The target is a MerR-type helix-turn-helix domain protein from the Terrabacteria group. The site is mostly helical, with exposed tyrosines, a short loop and nearby leucines set among charged side chains.

Target sequence: MIIGEFSRLTGISAYTLRYYEKKGLLHVERDGAGRRDYREADVEWVKFIKRLKDTGMLLRDIRHYSDLRYQGDKTMEERMELLVRHRRTVVEEQRKWAEYLENLDDKIEIYRERIDGGRG

The starting design is a 71-residue minibinder: GEKKALRELAQQALDALNVEGNFPRAERYLQEIARDYPGSEEAEAVHHALMDAEEKKRVELHAQGKVLFGQ

The binder's third helix lies across the target's Tyr15, Thr16, Arg18, Tyr19 and Lys23 and continues toward its Leu58 and Leu59. The structures and binding effects here are all model predictions, and experiments might show something different. Each step edits the reference, meaning the best design so far, and edits always refer to binder residues.

Is the Glu44→Tyr/Glu55→Leu variant predicted to bind more poorly than the starting design? Yes, far more poorly. Both positions are in the third helix, where Glu44 forms a salt bridge with the target's Arg18 and rests against its Tyr15, while Glu55 hydrogen-bonds to the backbone of its Leu59. Tyrosine lacks the charge and leucine cannot make that hydrogen bond. These are plausible causes, though the variant has no reliable placement to inspect.

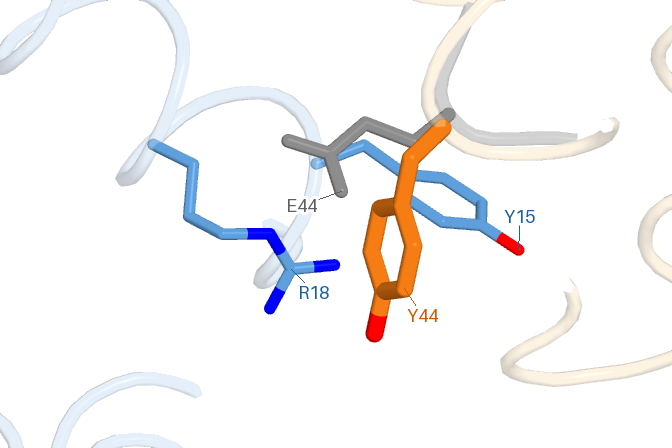
Glu44→Tyr by the target's Tyr15 and Arg18, overlaid on the earlier pose, with the old side chain gray, the new one orange and target residues blue. Only one of the repeated predictions is pictured each time, with dashes for its possible hydrogen bonds; only those that persist from model to model count as bonds in the text.

Does Met51→Trp/Glu55→Trp come out better, worse or tied in the prediction? Much worse, again without a trustworthy pose. Met51, in the middle of the third helix, normally lies against the target's Thr16 and Tyr19. Two rigid tryptophans a turn apart may be too bulky here, and the Glu55 carboxylate is gone as well.

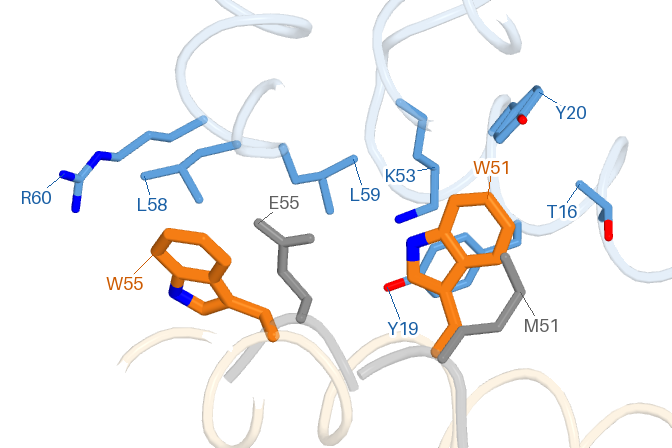
Met51→Trp/Glu55→Trp overlaid on the earlier pose, near the target's Thr16, Tyr19, Leu58 and Leu59.

Is the Glu44→Ile/Val59→Gly version expected to be a better binder? No, a far poorer one. Ile44 still touches the target's Tyr15 and Arg18 but cannot form the salt bridge. Farther along the helix, Gly59 hardly reaches the target's Leu58, which valine covered, and glycine also tends to loosen helices. The binder's Arg58 gains hydrogen bonds to the target backbone, apparently too little compensation.

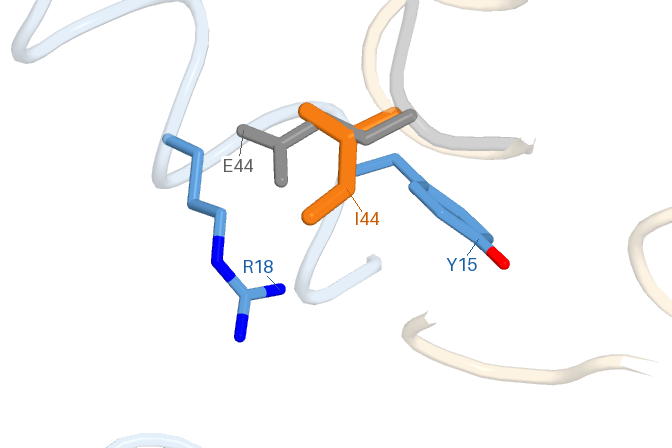
Glu44→Ile beside the target's Tyr15 and Arg18.

Does His47→Phe/His48→Phe make a poorer predicted binder? No, a better one, and it becomes the reference. In the third helix, Phe47 inherits the histidine's contacts with the target's Tyr15 and Thr16. Phe48 gives up a hydrogen bond to the backbone of the target's Tyr15, but stays against its Arg18 and Tyr19 and now reaches its Lys22.

Nonpolar rings probably suit this patch of tyrosines and long side-chain stems, although the credit cannot be divided between the edits. The binder's Arg58 also trades contact with the target's Leu58 for hydrogen bonds to the backbone of its Lys53 and Met57.

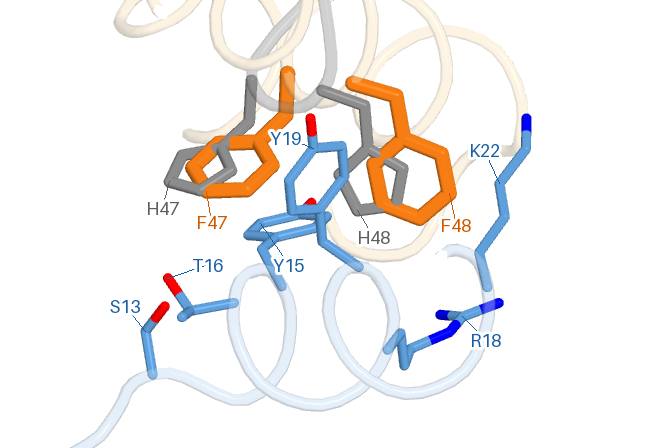
His47→Phe/His48→Phe among the target's Tyr15, Thr16, Arg18, Tyr19 and Lys22.

Where does the prediction put Asp52→Glu/Arg58→Met: ahead, behind or level? Behind. Both edits are in the third helix. Like the aspartate, Glu52 hydrogen-bonds to the target's Tyr19 and pairs with its Lys23. Met58 touches the target's Gly56 and removes a positive charge near its Lys53, but forfeits arginine's backbone hydrogen bonds. That loss may matter, as may the longer acid's fit.

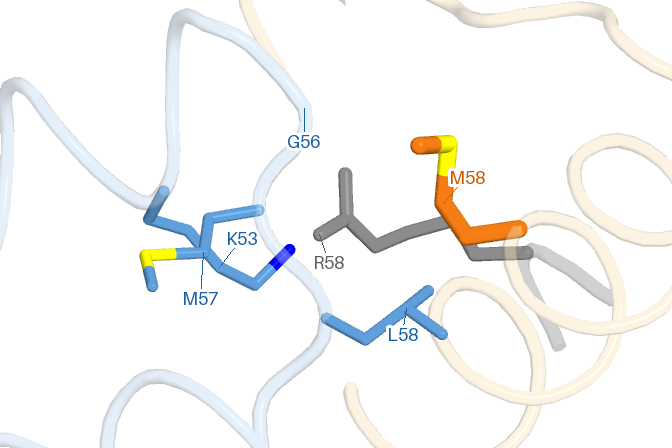
Arg58→Met near the target's Lys53, Gly56, Met57 and Leu58.

Would Glu44→Phe/Arg58→Gly be expected to bind better than the reference? No, far worse, and no dependable pose emerges. Phenylalanine cannot supply the salt bridge to the target's Arg18. Glycine removes the Arg58 side chain with its hydrogen bonds and may destabilize the main binding helix.

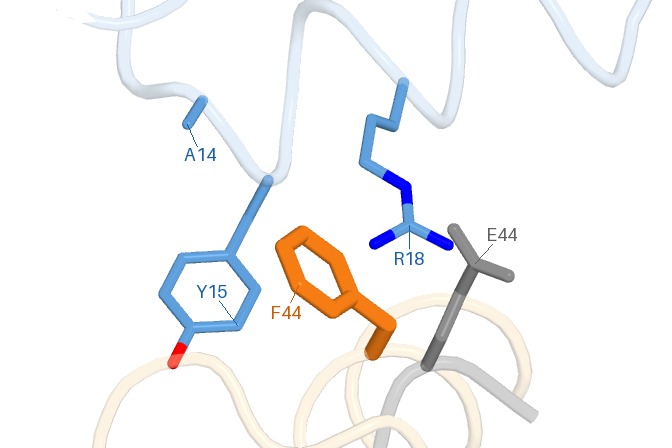
Glu44→Phe with the target's Ala14, Tyr15 and Arg18.

Is Glu44→Lys/Phe69→Leu a weaker binder in the model? Yes, much weaker. Lys44 still meets the target's Tyr15, but puts a positive charge beside its Arg18, presumably turning attraction into repulsion. In the binder's tail loop, Phe69 spans the target's Thr55, Gly56 and Glu93, whereas the smaller leucine reaches only Thr55.

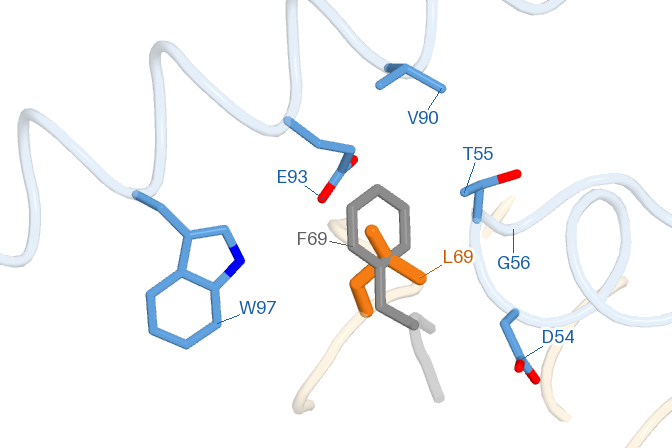
Phe69→Leu near the target's Thr55, Gly56 and Glu93.

Better, worse or a tie: what is predicted for Asp52→Ala/Val59→Ile? Worse. Ala52 only grazes the target's Tyr19, losing both the hydrogen bond to it and the salt bridge to the target's Lys23. Ile59 sits against the target's Leu58 as valine did, so the missing acid is the likelier cause.

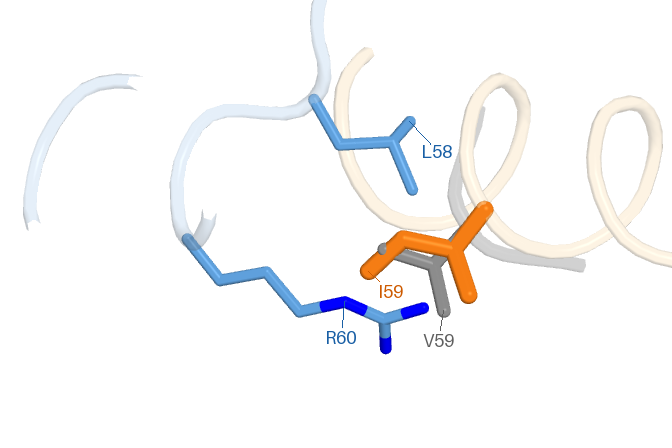
Val59→Ile next to the target's Leu58 and Arg60.

Does Phe47→His/Val67→Thr improve predicted binding? No, it weakens it. The restored histidine keeps contact with the target's Tyr15 but not its Thr16. In the tail, Val67 rests on the target's Glu93, while Thr67 only brushes that residue and Lys96. Both edits make a nonpolar contact more polar, and either could be responsible.

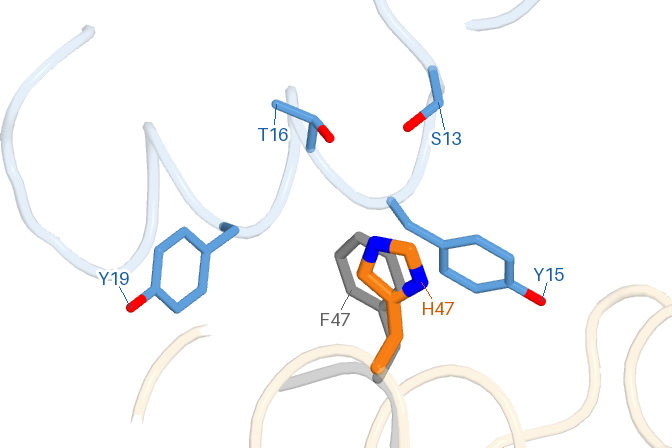
Phe47→His among the target's Ser13, Tyr15, Thr16 and Tyr19.

Should we expect Glu55→Asn/Gly70→Met to bind more poorly? Yes, by a wide margin. The shorter Asn55 still touches the target's Leu59, but hydrogen-bonds to its Tyr19 instead of the Leu59 backbone. In the tail, Gly70 makes a backbone-to-backbone hydrogen bond with the target's Asp54, while Met70 finds no lasting contact. That bond may need a shape that glycine adopts more easily.

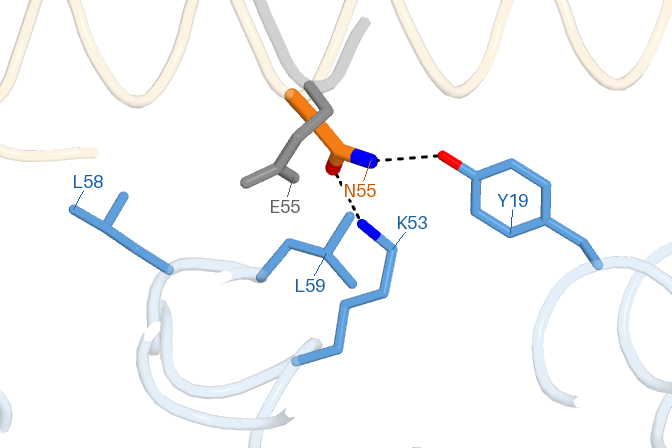
Glu55→Asn with the target's Tyr19, Lys53, Leu58 and Leu59.

Is Glu44→Lys/Gln71→Tyr a predicted gain, loss or draw? A large loss. Lys44 again touches the target's Tyr15 without bridging to its Arg18. At the binder's very end, the backbone of Gln71 hydrogen-bonds to the target's Lys53, but Tyr71 makes no stable contact. Both changes remove a polar link, and their effects cannot be separated.

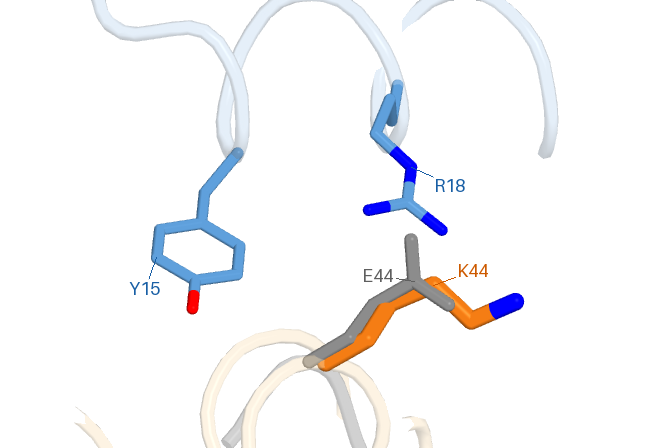
Glu44→Lys near the target's Tyr15 and Arg18.

Is the Glu44→Leu/Phe69→Trp version the better binder in the model? No, it is poorer. Leu44 lies against the target's Tyr15 and Arg18, offering nonpolar contact in place of the salt bridge. Trp69 keeps the target's Thr55 and Glu93 but loses its Gly56, so the larger ring brings no evident benefit.

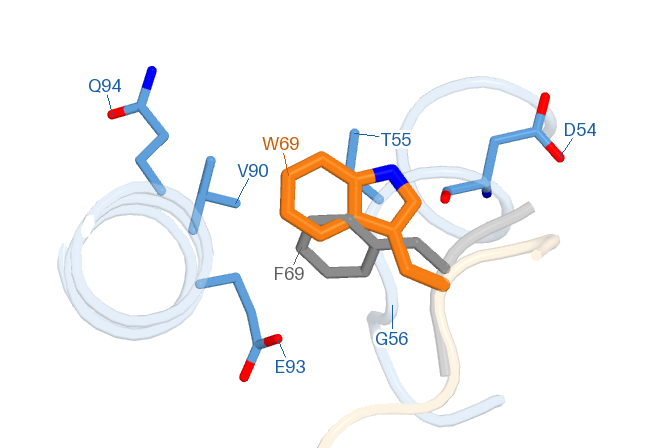
Phe69→Trp near the target's Thr55, Gly56 and Glu93.

Does Phe48→Ala/Phe69→Asp weaken predicted binding? Yes, it does. Ala48 retains the target's Tyr19 but no longer reaches its Arg18 or Lys22. Asp69 loses steady contact altogether, perhaps because an acid is unwelcome near the target's Glu93. The binder's Val59 and Val67 lose their contacts too, suggesting a wider loosening.

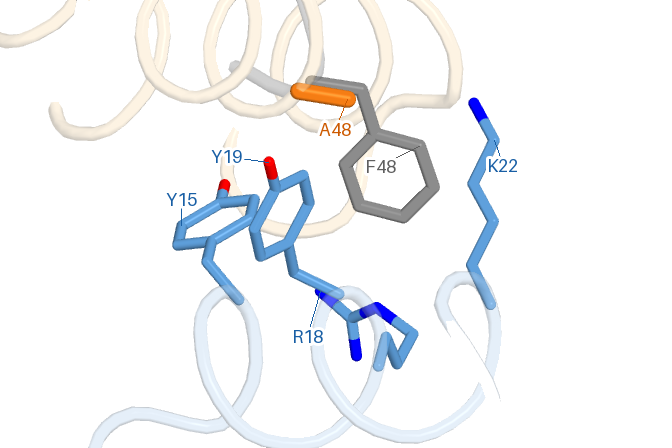
Phe48→Ala by the target's Tyr15, Arg18, Tyr19 and Lys22.

How is Gly1→Ser/Ala34→Gln predicted to fare: better, worse or the same? Better, and both edits carry into the new reference. Position 1 has no steady target contact either way. In the second helix, Ala34 scarcely reaches the target's Tyr15, while the longer glutamine settles against it. That is the likelier source of the gain, though it is not tested alone.

Meanwhile, the binder's Glu44 leaves the target's Tyr15 but keeps its salt bridge. The binder's Arg58 loses its backbone hydrogen bonds, so these appear dispensable.

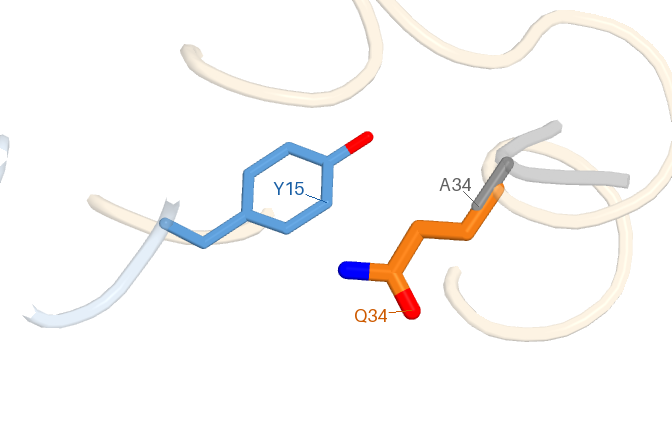
Ala34→Gln beside the target's Tyr15.

Is Glu44→Ala/Val59→Gln expected to outdo this reference? No, it is a poorer binder. Ala44 touches the target's Tyr15 and gives up the salt bridge to its Arg18, although the binder's Glu41 now forms one. Gln59 still meets the target's Leu58, but with a more polar side chain. Either the substitute bridge is less effective or the leucine prefers a nonpolar partner, or both.

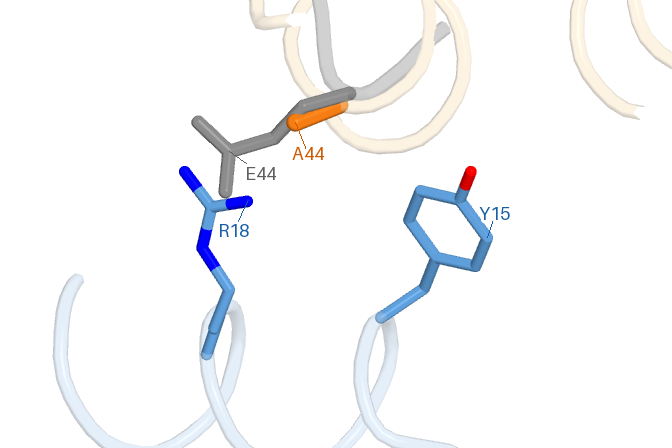
Glu44→Ala with the target's Tyr15 and Arg18.

Is the Asn18→Leu/Ala45→Arg variant a poorer predicted binder? No, it is about equivalent, and the reference stays. These positions, in the binder's first and third helices, have no steady contact with the target before or after, which fits the lack of change.

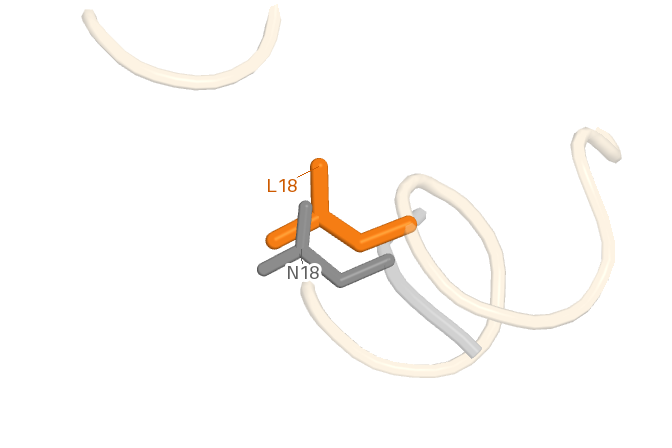
Asn18→Leu, with no target residue close enough to draw.

The best design overall carries Gly1→Ser/Ala34→Gln/His47→Phe/His48→Phe. It has a confidently modelled interface and is predicted to bind better than the starting design.

Final sequence: SEKKALRELAQQALDALNVEGNFPRAERYLQEIQRDYPGSEEAEAVFFALMDAEEKKRVELHAQGKVLFGQ

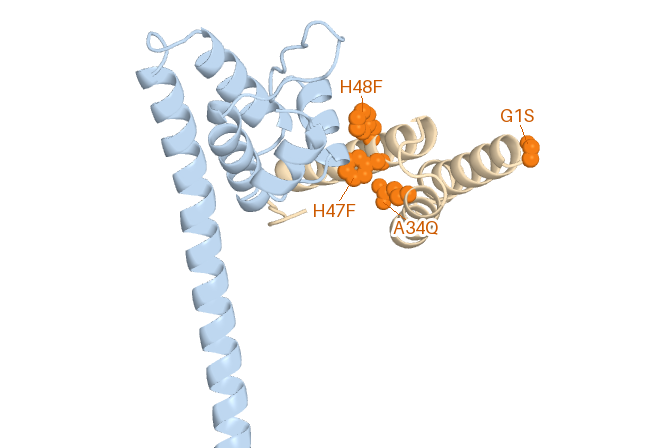
The whole final complex, with the target pale blue, the binder pale orange and side chains that differ from the start as orange spheres.

So what does this target want? Because the edits come in pairs, preferences at single positions are inferences. The predictions favor covering the target's Tyr15 and Tyr19 patch with the binder's Phe47, Phe48 and Met51, plus a side chain at 34 long enough to reach that patch, such as glutamine. They also favor acids along the same helix: Glu44 for the target's Arg18, Asp52 for its Tyr19 and Lys23, and Glu55 for its Leu59 backbone. Every variant that replaces Glu44 or Glu55 fares worse.

Farther along, the favored design keeps a nonpolar Val59 and its neighbor His62 against the target's Leu58. Its tail holds Val67 and Phe69 near the target's Thr55 and Glu93, with a flexible Gly70 by the target's Asp54. The predictions argue against swapping the interface acids for hydrophobic or positive residues, crowding the binding helix with tryptophans or putting glycine in it, and making the nonpolar contacts smaller or more polar.